The target was a DUF2147 domain-containing protein from Sphingomonadales.

Target sequence: MKIRLFAIAASALVLSAAAPAQPAAGLQGEWRNTKNTVHMKLAPCGKSLCGTVTWAAEQQRADARKGSGRDLIGSVLLRDLQKGSDGTWRGKVFVPDINTSASGTVTQLSGDLIRVSGCTLLGIVCKTQHWHRIK

Starting minibinder sequence: ENTELIDQLVLKRYRAFFFESSEYLLIVVVLKEADPEKAREIAKELGLESLATVKRGKEETLFVIRSKDRKEVEEAFKKVVERLKELEEEEEKQ

Predicted complex (target, then binder):
Amino acid sequence: MKIRLFAIAASALVLSAAAPAQPAAGLQGEWRNTKNTVHMKLAPCGKSLCGTVTWAAEQQRADARKGSGRDLIGSVLLRDLQKGSDGTWRGKVFVPDINTSASGTVTQLSGDLIRVSGCTLLGIVCKTQHWHRIK
Amino acid sequence: ENTELIDQLVLKRYRAFFFESSEYLLIVVVLKEADPEKAREIAKELGLESLATVKRGKEETLFVIRSKDRKEVEEAFKKVVERLKELEEEEEKQ
């Protein structure tokens, strides 16, 4: 914060806007990719969070079958997500189209927006995707 | 910048990927079941060594070709696919 606002309030009755009582800011819930071709549910899996595909368009299902031999629906794309001290979630990202996993991150940018990033194939192939909350 | 998959080959001993990002990429992965020297012979046979970067990490062998010319990389991918399929068939008969 660059702006020095020591306009200290002689009447420093700052009514802090309270955070929403029910923080929809958690990662749990259902999310769609930007193109709305894949839906994923983030939910507890043991001590972590996991993301499982709940719906996908037929092209994306065909791509996953070609790459990994499995249907995209029901696939676990995010596994072992744990929140770090910096607020970033870290875990494993599965990329079905190329049948490869990588360490990845999930950053919540708002209550309704997350960014998922990871690199695989010796760091040569990287993706960053934005996902939007449905529920 | 995102890397997008254009096409791929999936075999028991080899995988080949054709990606698009800021450039076009052909990546050939030689899996543990394969003889990496045969994959090098194919790269040499197809003239890919002059365009390839060989990476070796965690005991996997990769050949990487990168170019802004989509047609160059796409033709290389098609040639690699054809030859890897033949090599896989030959190795299955052993």
């Amino acid at each position: 914060m660059k702006i020095r606002l020591f306009a200290i309030a002689a009447s420093a009755l700052v009514l802090s806007a309270a955070a929403p009582a029910q923080p929809a800011a958690g990662l749990q819930g259902e999310w769609r990719n930007t193109k709305n071709t894949v839906h994923m549910k983030l939910a507890p899996c043991g001590k972590s969070l996991c993301g499982t595909v709940t719906w996908a368009a037929e092209q994306q299902r065909a791509d996953a079958r070609k790459g990994s031999g499995r249907d995209l629906i029901g696939s676990v794309l995010l596994r072992d997500l744990q929140k770090g001290s910096d607020g970033t979630w870290r875990g494993k990202v599965f990329v079905p189209d190329i049948n490869t996993s990588a360490s990845g991150t999930v950053t919540q940018l708002s209550g309704d927006l997350i960014r998922v990033s990871g690199c695989t194939l010796l760091g040569i192939v990287c993706k960053t995707q934005h996902w939007h909350r449905i529920k | 910048e995102n890397t997008e998959l254009i096409d791929q080959l999936v075999l028991k001993r080899y995988r080949a990927f054709f990606f698009e990002s800021s450039e076009y990429l052909l990546i050939v992965v030689v899996l543990k079941e394969a003889d990496p020297e045969k994959a090098r012979e194919i790269a040499k046979e197809l003239g890919l060594e002059s365009l390839a970067t060989v990476k070796r990490g965690k005991e996997e062998t990769l050949f990487v070709i990168r170019s802004k010319d989509r047609k160059e990389v796409e033709e290389a991918f098609k040639k690699v696919v054809e030859r890897l399929k033949e090599l896989e068939e030959e190795e299955e008969k052993q």

All structures and binding outcomes here were computed, not measured in an assay.

The first variant, T3F with F17E, was predicted to weaken binding greatly. No reliable pose was found for it. In the starting binder, loop residue T3 lay against target V125 and hydrogen-bonded to the C126 backbone, while F17 on strand 2 covered target I98 and L121. A charge facing those hydrophobic side chains was probably costly, though the bulk of F3 may also have mattered. The starting design remained the template, the best design so far and the base for further mutations.

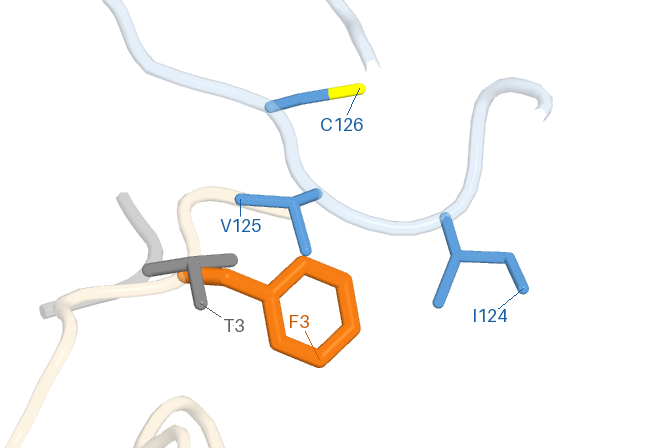
T3F near target I124, V125 and C126, overlaid on the template's pose, with the old side chain gray, the new one orange and target residues blue. Throughout, dashed lines are the polar contacts of just the one model drawn; some don't hold up in repeat predictions, and the text doesn't count them.

Swapped into the template, T3I and V10Q strongly boosted predicted binding. I3 kept the contact with target V125 but gave up the hydrogen bonds to C126. On strand 1, V10 had only grazed target K66, whereas Q10 hydrogen-bonded to the backbone of G67 and I98. Binder K55 and E60 gained packing on target I124 and L122, respectively, while N2 and R15 lost bonds to the target backbone at T128 and I98. An amide able to reach the backbone and a nonpolar partner for V125 were both plausible contributors. This variant became the template.

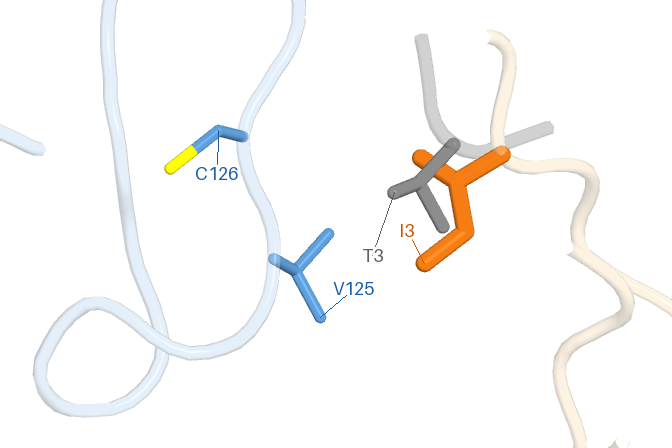
T3I beside target V125 and C126.

On a quick pass, E1S with E59N seemed to help predicted binding. Both mutations were in binder loops. E1 had brushed target C126, but S1 made no lasting contact, and neither did E59 or N59. The pair removed negative charge, yet the contacts did not explain the gain. Both mutations were carried into the template.

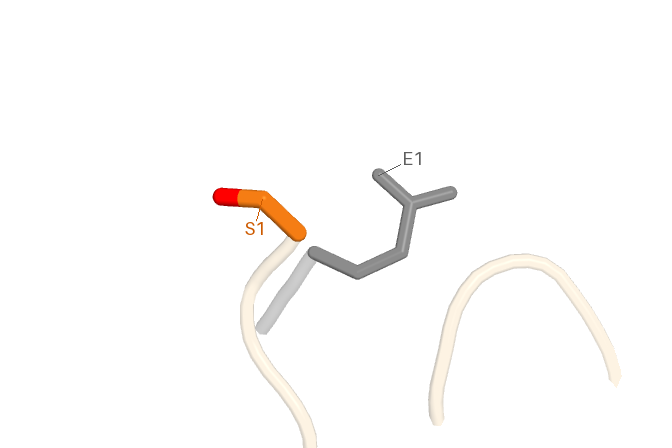
E1S, with no target residue near enough to draw.

With K55R and L62A in the binder, the complex was predicted to form about as readily as before. On strand 4, R55 preserved the lysine's hydrogen bond to the target L122 backbone and its packing on I124, though not its packing on L122. On strand 5, L62 had rested on target L121 and L122, while A62 only skimmed L122. Binder Q8 picked up contact with target I98. Arginine apparently could stand in as a long hydrogen-bond donor, and a large side chain at 62 seemed dispensable in this pairing. The template was kept.

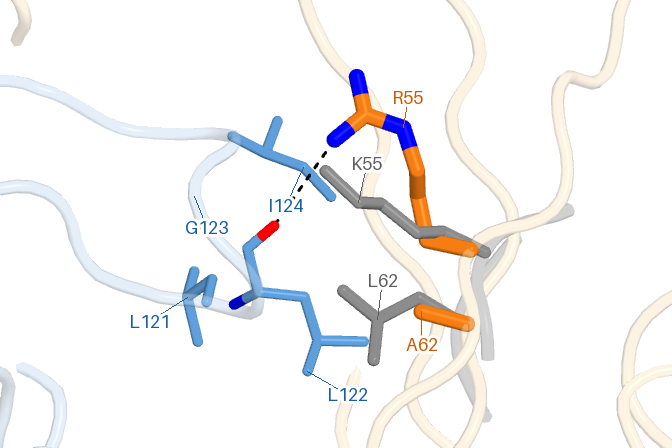
K55R and L62A near target L121, L122, G123 and I124.

A52V with K71E had essentially no effect on predicted binding. Neither position, in a loop and helix 2 respectively, held a steady target contact before or after. Elsewhere, binder R15 bonded to the target I98 backbone, L26 met I124 and V28 met L121, while K55 came off I124. These shifts brought no net gain, and neither mutation was retained.

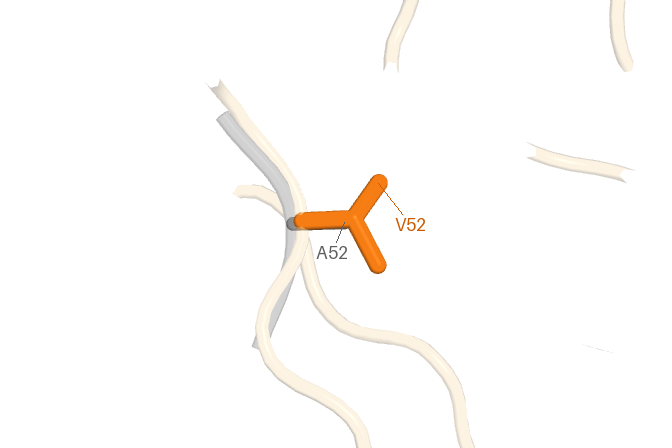
A52V, with no target residue within drawing range.

Introduced into the template, E4D and R15H impaired predicted binding. R15 on strand 2 had hydrogen-bonded to the target N99 backbone, and H15 made no steady contact, probably because it was too short. Position 4 on strand 1 had no stable partner as either acid, although an indirect effect was possible. New packing of binder L62 on target I124 did not make up the loss, and the template stood.

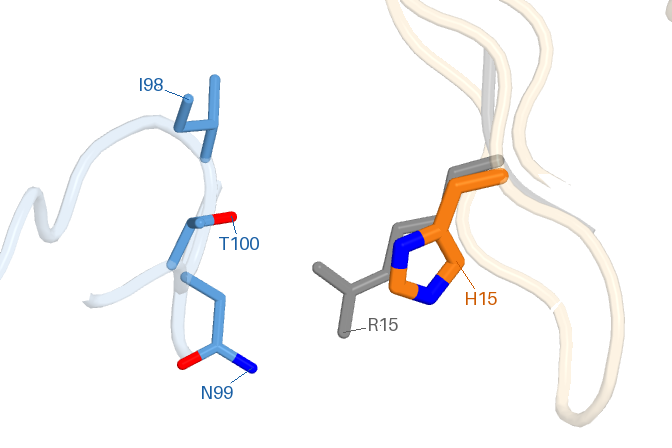
R15H near target I98, N99 and T100.

At first look, S1A with V29A seemed neutral for predicted binding. A1 lightly touched target C126, where S1 had no steady contact, and A29 on strand 3 lost the valine's marginal contact with target L121. Binder R15 switched its backbone partner from target N99 to I98, suggesting that either could serve. The template was unchanged.

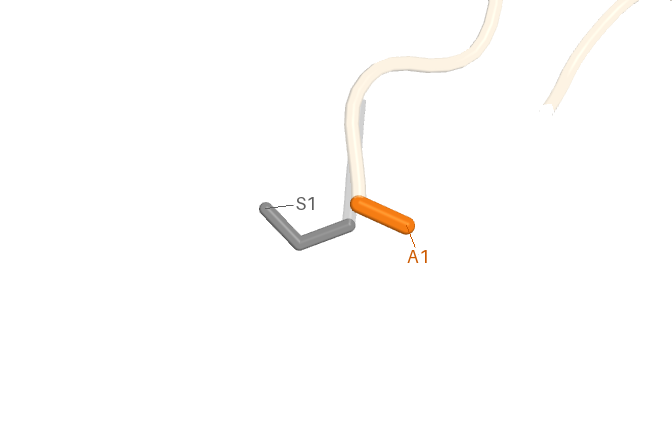
S1A, with no target residue close enough to show.

When the binder carried G57V and L62F, the complex was predicted to form far less readily. Loop residue V57 packed on target L122, which glycine had barely reached, and F62 held L122 but lost L121. Binder K55 lost both its bond to the L122 backbone and its contact with I124, and E60 came off L122. Since alanine at 62 had been tolerated, lost L121 packing alone was an unlikely cause. Added bulk at either site may have crowded the residues around L122. The variant was dropped.

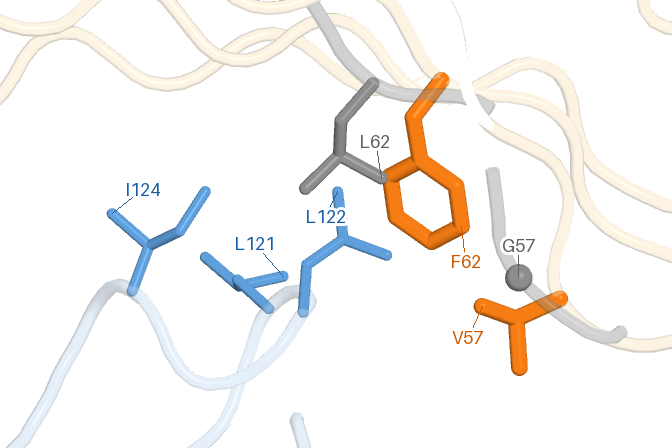
L62F and G57V around target L121, L122 and I124.

E4Q with E60L sharply weakened predicted binding. The model could not place this binder with confidence. E4 had no steady target contact, while E60 on strand 5 had packed against target L122. Leucine might have seemed a natural partner there, but the glutamate may have supplied a useful shape or charge. An indirect role for E4 also remained possible, as both variants that changed it fared worse. The template was retained.

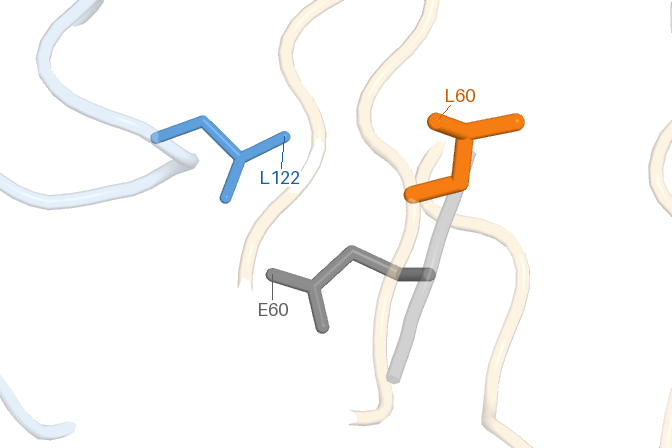
E60L beside target L122, overlaid on the template's pose.

Placed in the template, L5V and F19G severely impaired predicted binding. No dependable pose emerged. L5 on strand 1 had contacted target I98, and F19 on strand 2 had spanned I98, L121 and V125. Shrinking both likely stripped cover from this hydrophobic patch, and glycine may also have loosened the strand. Neither mutation was kept.

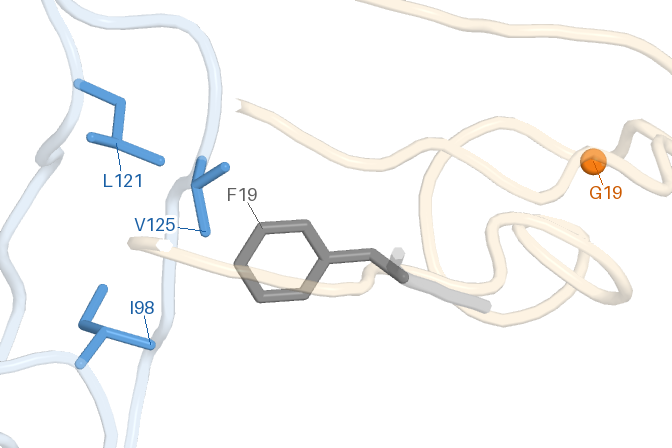
F19G near target I98, L121 and V125, overlaid on the template's pose.

A quick check of K55I with E60F suggested that it badly hurt predicted binding. This variant also lacked a trustworthy pose. Binder K55 had bonded to the target L122 backbone and lain against L122 and I124, with E60 also on L122. Isoleucine has no side-chain donor, and phenylalanine is much bulkier than glutamate. The hydrophobic look of this site may have hidden a need for flexible side chains with polar tips. The template stayed.

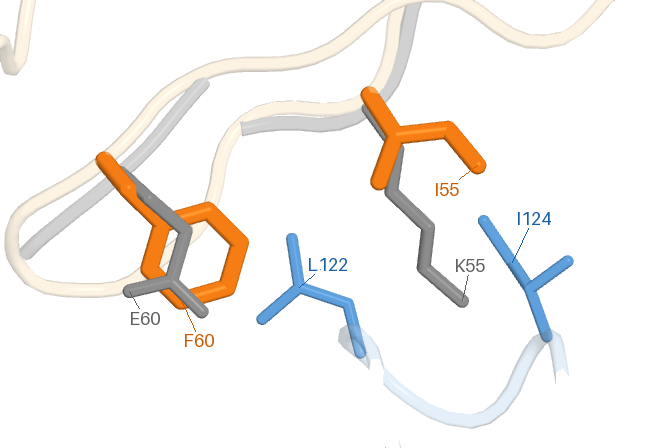
K55I and E60F near target L122 and I124, overlaid on the template's pose.

With F17W and K55Y, the complex was expected to form much less readily. W17 contacted target I98 and L121 just as phenylalanine had. Y55 kept I124 but lost both the packing and the backbone bond at L122. Binder E60 left target L122 and L62 left L121, and a new hydrogen bond from Q10 to target N99 did not compensate. The weakened hold on L122 was a likely cause, although the larger ring at 17 could have shifted the fit. The variant was set aside.

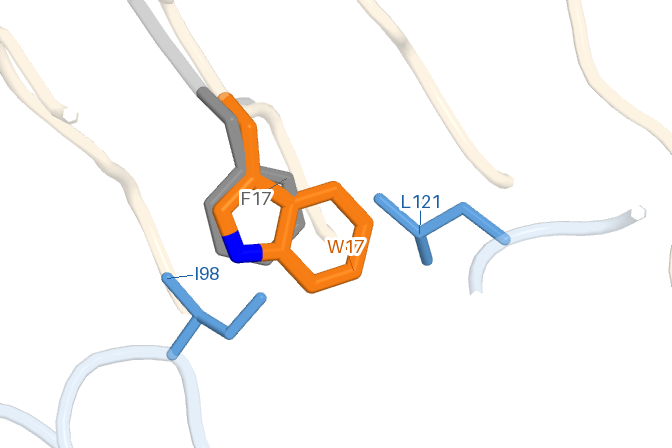
F17W against target I98 and L121.

L5F with Q8T weakened predicted binding by a wide margin. Both sat on strand 1. F5 still contacted target I98, but T8 lost the glutamine's hydrogen bond to the D97 backbone and only grazed I98. Binder F19 lost target L121, while L62 gained I124. Threonine was probably too short to reach D97, and the ring at 5 may have displaced F19. The template was left as it was.

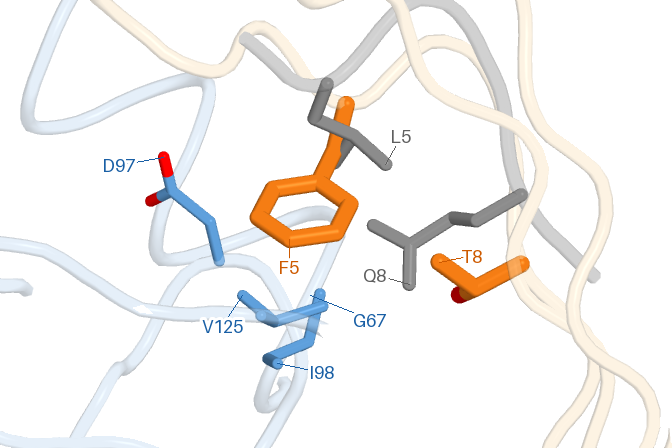
L5F and Q8T near target G67, D97, I98 and V125.

Swapped into the template, L62I and V64I did not appreciably alter predicted binding. On strand 5, I62 kept target L121 and L122 and added I124, while I64 packed on I124 as valine had. These positions appeared to accept similar aliphatic side chains without rewarding the extra contact. Neither mutation was adopted.

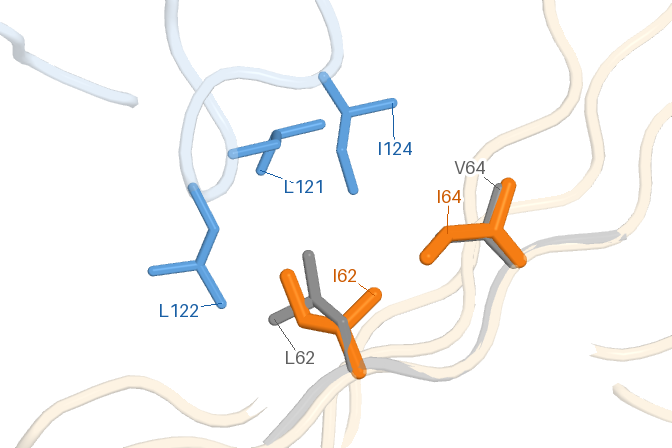
L62I and V64I against target L121, L122 and I124.

On a brief look, S1D with I27V seemed to leave predicted binding about the same. D1 brushed target K127 and T128 without forming a salt bridge. On strand 3, V27 kept the isoleucine's contact with target L121 but lost I124, which neighboring binder residues may have covered well enough. The template was kept.

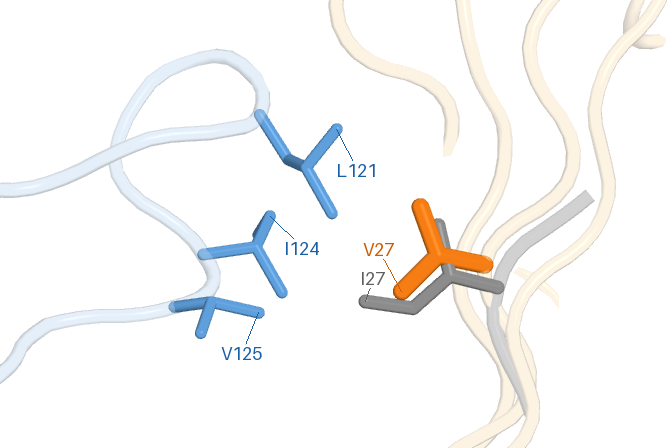
I27V near target L121, I124 and V125.

When the binder took F19Y and K55M, the complex was predicted to form far less readily. No convincing pose was obtained. Tyrosine added a hydroxyl to the ring that had covered target I98, L121 and V125, where a polar group could be hard to bury. Methionine resembled lysine in shape but could not donate its hydrogen bond to the target L122 backbone. Either could have accounted for the drop, and the variant was not adopted.

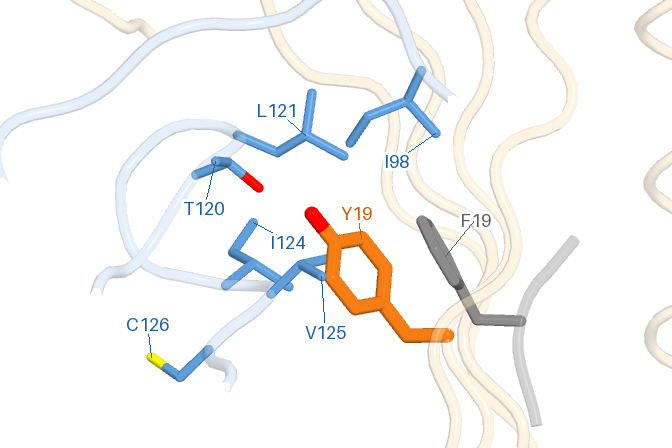
F19Y among target I98, T120, L121, I124, V125 and C126, overlaid on the template's pose.

The best design overall carried E1S, T3I, V10Q and E59N. It was predicted to bind far better than the starting binder, with a confidently modelled interface.

Final sequence: SNIELIDQLQLKRYRAFFFESSEYLLIVVVLKEADPEKAREIAKELGLESLATVKRGKNETLFVIRSKDRKEVEEAFKKVVERLKELEEEEEKQ

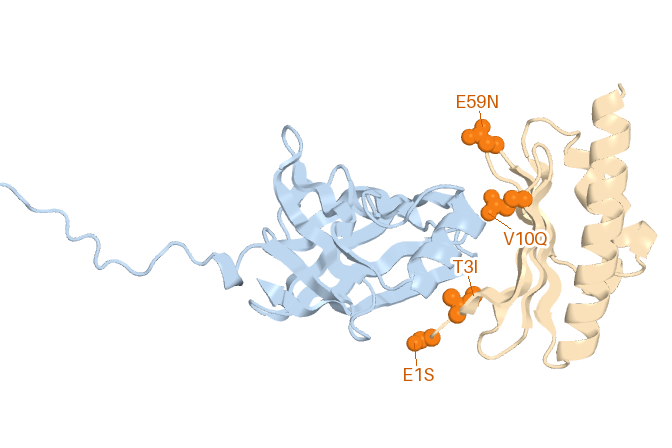
The final complex, with the target pale blue, the binder pale orange and side chains that differ from the start as orange spheres.

The predictions favored a binder that covered the hydrophobic target residues I98, L121, L122, I124 and V125 and reached the nearby backbone with long polar side chains. Binder F17 and F19 supplied aromatic cover, supported by aliphatic I3, L5, I27, L62 and V64. Q8, Q10 and R15 bonded to the target backbone at D97, G67 and N99, respectively. At target L122, the favored arrangement was lysine or arginine at binder position 55 alongside E60. Modest aliphatic changes were tolerated at 27, 62 and 64.

The predictions disfavored variants that shortened Q8 or R15, put nonpolar or aromatic residues at 55 or 60, added bulk at 57 and 62 together, or replaced E4, L5, F17 or F19. Because every variant carried a pair of mutations, these preferences remained inferences about the individual positions.